The target is the bacterial REDY-like protein HapK.

Target sequence: MQTPPNLFILYTLKQGVSPQAFEDWVITTDQPAMRSLARVQSFRTYRAERLLMGEGAPGISYIEAFAIPDLEGFTAEDMAGETVQSIMGAFMGFADAPQFIVVSEIK

Starting minibinder sequence: SALALAALGGLSPDEQKAVTNQALTDWMVDQIVKIIRALRRAIRNGDSPETIRRVRDQLRIVLHFARAFVRRHPEYREEIRRRVLRRLRQQ

All structures and binding outcomes here are computed predictions, plausible but never measured.

## Variant 1: L8N+H73N+R87E

The binder's L8 sits in helix 1, H73 in a loop and R87 in helix 4, and none has a steady contact with the target. Together, the swaps are predicted to improve binding, and this variant becomes the baseline. The new residues also stay clear of the target, while binder L3 loses its packing against target G93. Contacts do not explain the gain, and no single swap can be credited.

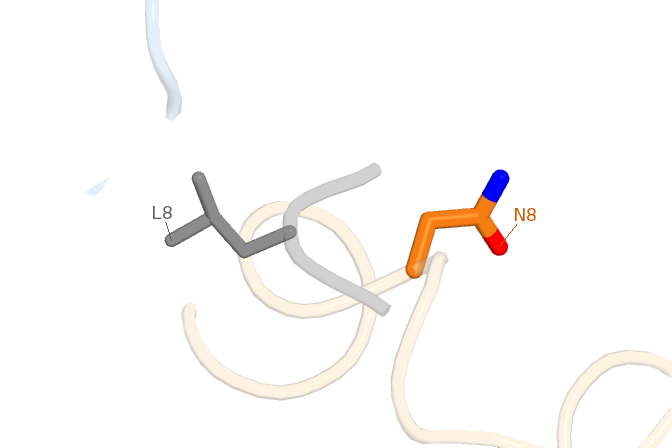
L8N, with the old side chain in gray and the new in orange; target residues, blue in these close-ups, are too distant to appear here. Here and below, any dashes link polar atoms that lie close in one sampled model; a bond that most other predictions lack is treated as absent in the text.

## Variant 2: A6V

Binder A6, in helix 1, makes no lasting contact with the target. Valine here is predicted to be harmless but no help, so the baseline stands. V6 is likewise out of contact, and although binder L3 regains target G93, that brings no evident benefit.

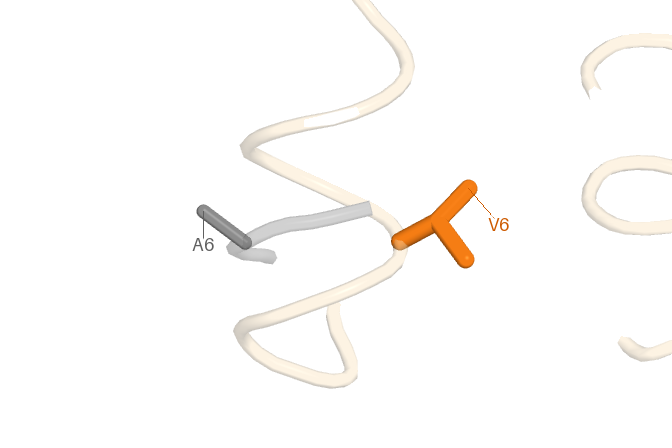
A6V, with no target residue near enough to draw.

## Variant 3: F69H

F69, in binder helix 3, shares a backbone hydrogen bond with target Q85. The histidine variant ranks worse and is dropped. That bond survives, but the neighbors rearrange: binder A68 and R72 now lie against Q85, and R72 loses both its hydrogen bond to the target's A80 backbone and its packing on G81. The larger, nonpolar phenyl ring may help hold this end of the helix in place.

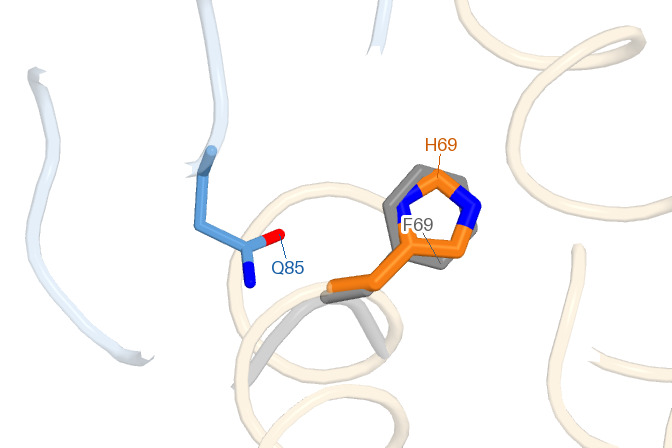
F69H beside target Q85.

## Variant 4: L5Q

Binder L5 is another helix 1 residue without a steady partner on the target. Glutamine leaves predicted binding about the same and is not kept. Q5 finds no partner either, which suggests the interface does not need a hydrophobic side chain here.

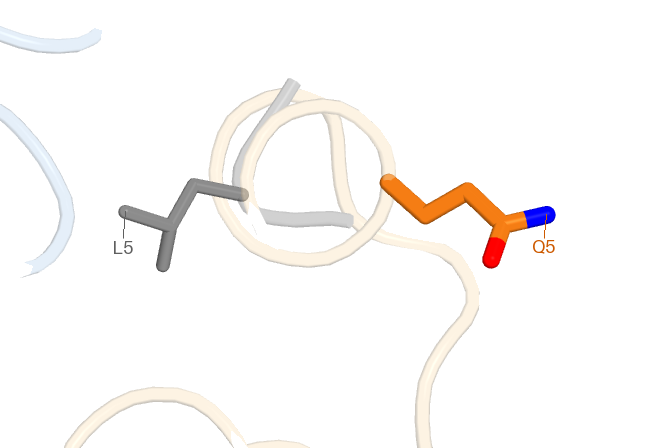
L5Q, with no target residue in drawing range.

## Variant 5: A2V

A2, near the binder's N-terminus, has no consistent target contact. With valine, the design ranks about level with the baseline, which stays. The added bulk reaches nothing on the target.

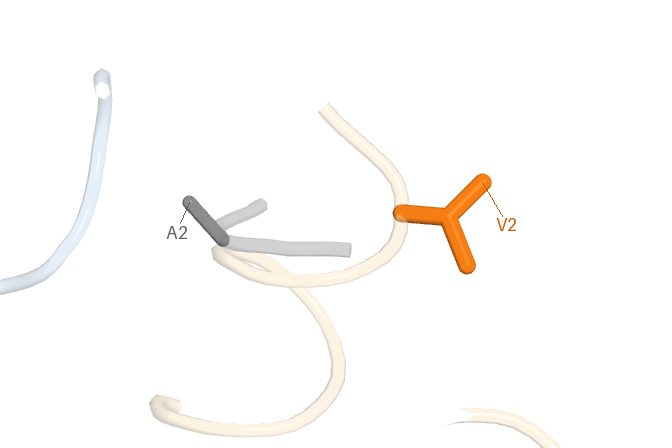
A2V, with no target residue close enough to show.

## Variant 6: A2S

The same binder alanine, still out of contact, becomes a small polar serine. By the model, this variant is about as likely to bind as the baseline, and it is set aside. S2 only grazes target G93, probably too lightly to matter.

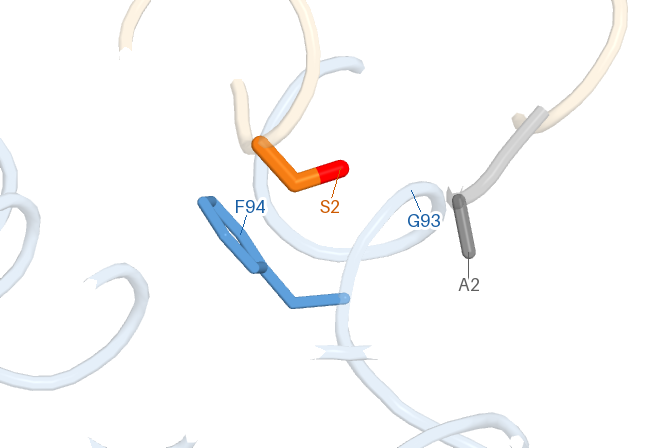
A2S near target G93 and F94.

## Variant 7: T20E

T20, in binder helix 2, rests against target G89 and A90. Glutamate is predicted to be helpful and joins the baseline. E20 lies on the same residues, but the pose shifts, and binder R72 stops packing on target G81. The glutamate's methylene groups can cover this small-residue patch while leaving the carboxylate exposed to water. No new salt bridge appears, so the gain may come from longer-range electrostatics or the altered pose.

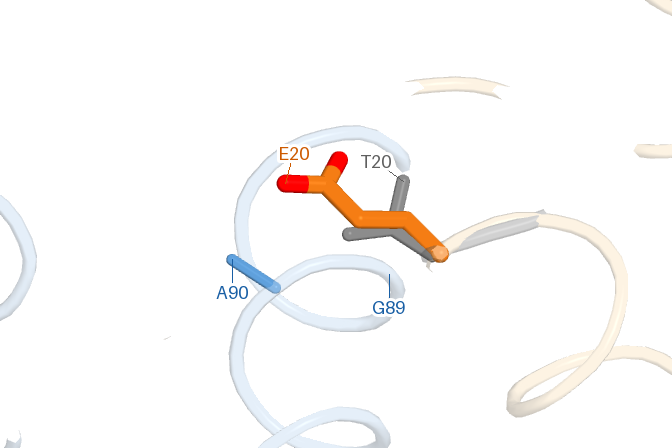
T20E against target G89 and A90.

## Variant 8: A23V+L24F+R71Y

In binder helix 2, A23 packs against target M92, and L24 against M88 and G89. In helix 3, R71 just brushes target A80. The combination is predicted to impair binding severely and is discarded. V23 keeps M92, F24 keeps M88 but trades G89 for M92, and Y71 has no steady contact. Enlarging adjacent side chains may crowd a closely fitted surface, though the swaps cannot be judged separately.

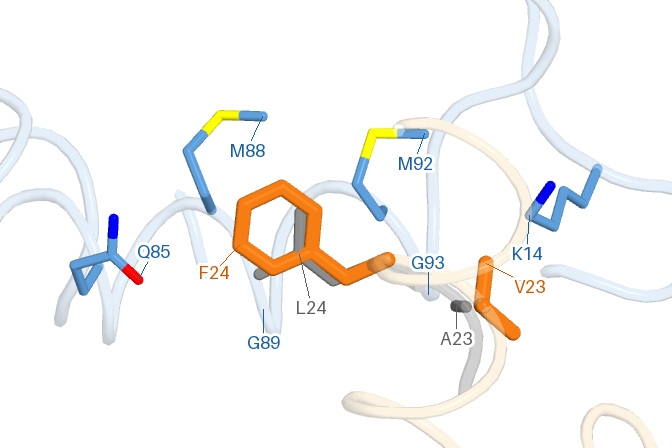
L24F and A23V with target K14, Q85, M88, G89, M92 and G93.

## Variant 9: L5A

Binder L5, which does not engage the target, is shortened to alanine. The swap is predicted to be neutral, and leucine stays. A5 makes no steady contact, while binder L3 again picks up target G93. As with glutamine, the result suggests that leucine contributes little here.

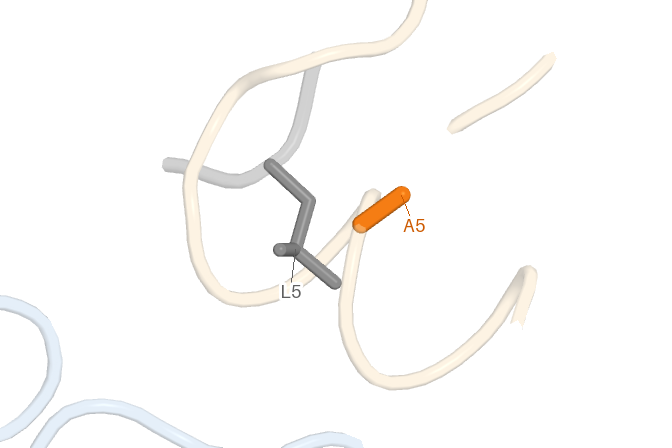
L5A, with no target residue near enough to appear.

## Variant 10: E20D

Binder E20, lying on target G89 and A90, gives way to the shorter aspartate. The variant ranks about the same, so glutamate remains. D20 holds the same contacts, and binder R72 recovers its packing on target G81. The shared negative charge seems to matter more than side-chain length.

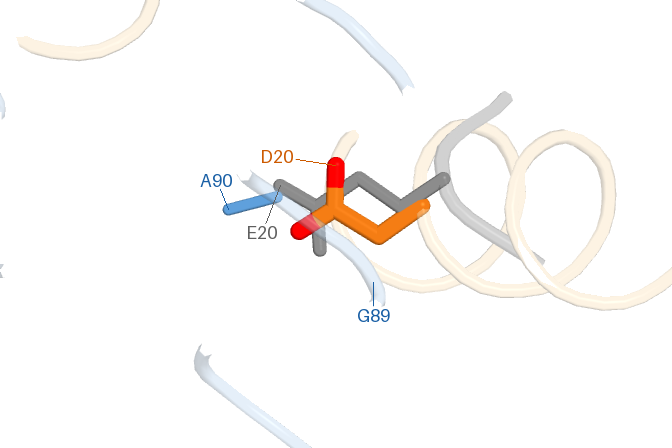
E20D beside target G89 and A90.

## Variant 11: E20R+F65W+R72E

Binder E20 rests on target G89 and A90. In helix 3, F65 packs against target M79, Q85 and M88 and has a backbone hydrogen bond with Q85, while R72 hydrogen-bonds to the target's A80 backbone. By the model, this variant is far less likely to bind, and it is not carried forward.

R20 keeps its contacts, but W65 retains only the methionines and E72 loses its hold on the target. Binder I61 also comes off target M79, and binder F69 loses its bond with Q85. The bulky indole may displace helix 3, and glutamate cannot donate a hydrogen bond as arginine does and could be repelled by target E82. Each swap's share of the loss is unknown.

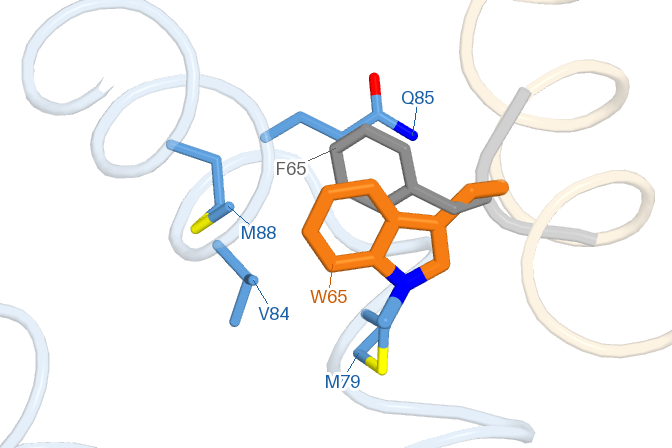
F65W with target M79, V84, Q85 and M88.

## Variant 12: A2V

Valine is tried at binder position 2 on the current baseline, where A2 lightly touches target F94. Predicted binding is again essentially unchanged, and alanine stays. V2 has no steady contact, so the touch on F94 appears dispensable.

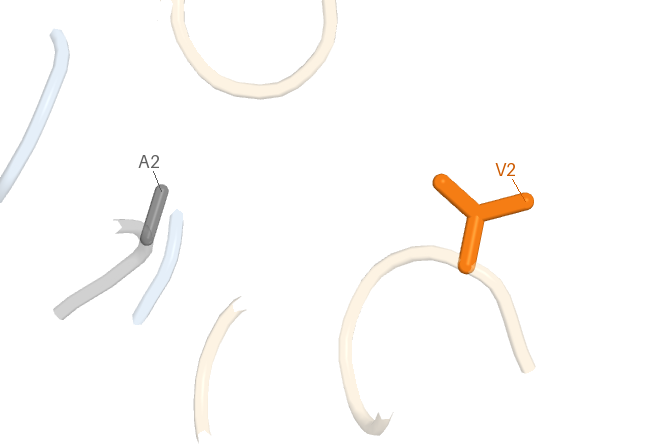
A2V, with the target too far away to be drawn.

## Variant 13: E20R

This swap alone reverses the charge of binder E20, which packs on target G89 and A90. It is predicted to be harmful, and the baseline keeps glutamate. R20 contacts the same residues, so lost packing does not explain the drop. With glutamate ranking above both threonine and arginine, and level with aspartate, a preference for negative charge is the simplest reading.

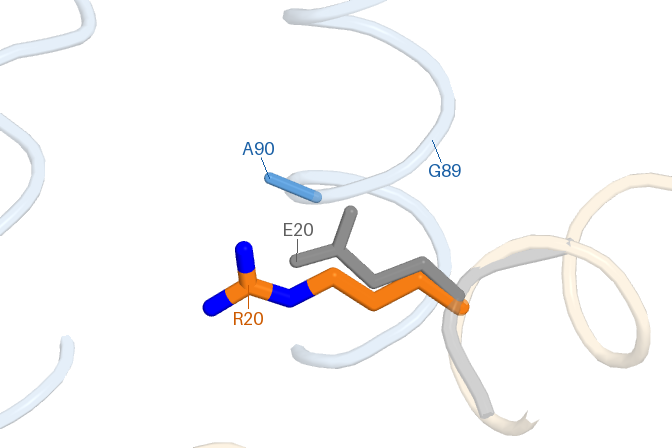
E20R next to target G89 and A90.

## Variant 14: A4G

A4, in binder helix 1, makes only glancing contact with target A21. Glycine is predicted to make no real difference and is not adopted. The contact disappears with the methyl group, suggesting it adds little.

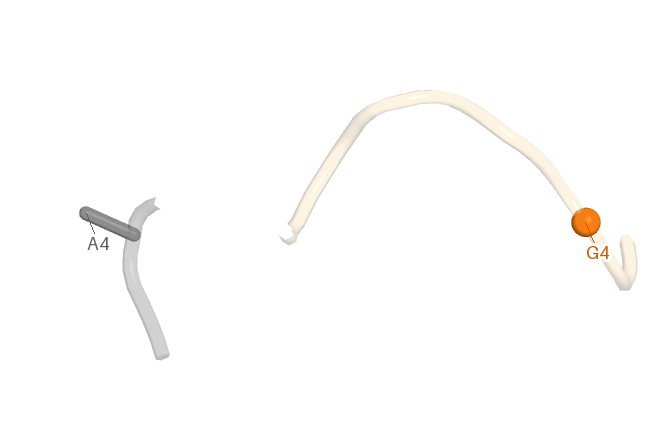
A4G, with no target residue close enough to include.

## Variant 15: R72W

Binder R72 hydrogen-bonds to the backbone of target A80. Tryptophan is predicted to impair binding, so arginine is retained. W72 still bonds to that backbone and even adds packing against target E82 and Q85. A large, neutral ring probably suits this polar edge less well than a flexible positive side chain near the acidic E82, with which R72 forms a salt bridge in the starting design.

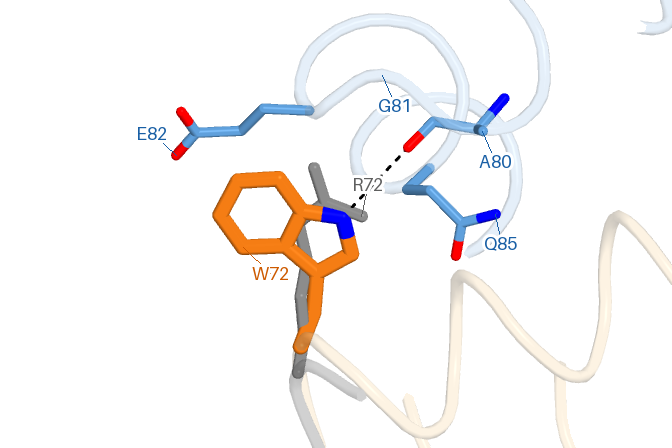
R72W with target A80, G81, E82 and Q85.

## Variant 16: H64N

H64, in binder helix 3, packs against target A76 and A80 and hydrogen-bonds to the A76 backbone. The asparagine variant ranks about even with the baseline, which is left unchanged. N64 keeps none of these contacts steadily, so they appear to contribute less than the structure suggests.

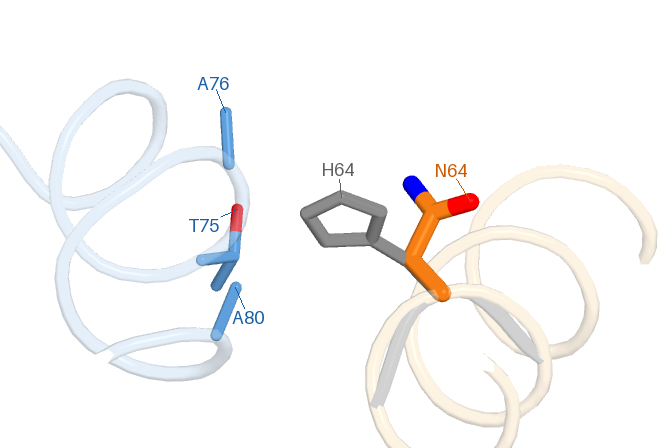
H64N near target T75, A76 and A80.

## What the predictions favor

The best design is variant 7, carrying L8N+T20E+H73N+R87E. It ranks far better than the start, and its interface is modelled with confidence.

Final sequence: SALALAANGGLSPDEQKAVENQALTDWMVDQIVKIIRALRRAIRNGDSPETIRRVRDQLRIVLHFARAFVRRNPEYREEIRRRVLRELRQQ

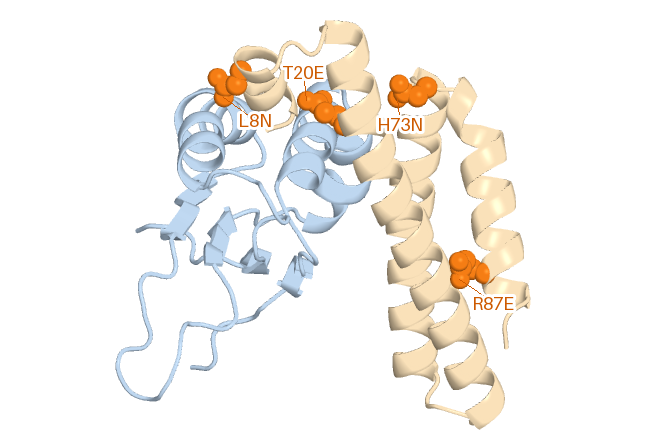
The final complex, with the target in pale blue, the binder in pale orange and side chains that differ from the start as orange spheres.

The predictions favor a hydrophobic face, formed by binder helices 2 and 3, over the target's M79, M88 and M92. Binder A23, L24 and W27 cover the M88–M92 stretch, with W27 also reaching target F100. Binder I61 meets target T75 and M79, F65 spans M79, Q85 and M88, and A68 rests on A80. The present sizes look safest: both variants that enlarge residues in this core rank far worse, although each includes other swaps. W27, I61 and A68 are untested.

Around that core, the model favors glutamate or aspartate at binder position 20, over target G89 and A90. It also favors phenylalanine at 69, beside target Q85, and arginine at 72, by the target's A80 backbone. Arginine at 20, histidine at 69 and tryptophan at 72 are best avoided, as each is predicted to weaken binding on its own. Binder positions 2, 4, 5, 6 and 64 tolerate the swaps tried without gaining from them. Throughout, the charge and fit of a side chain appear to be better guides than how many residues it touches.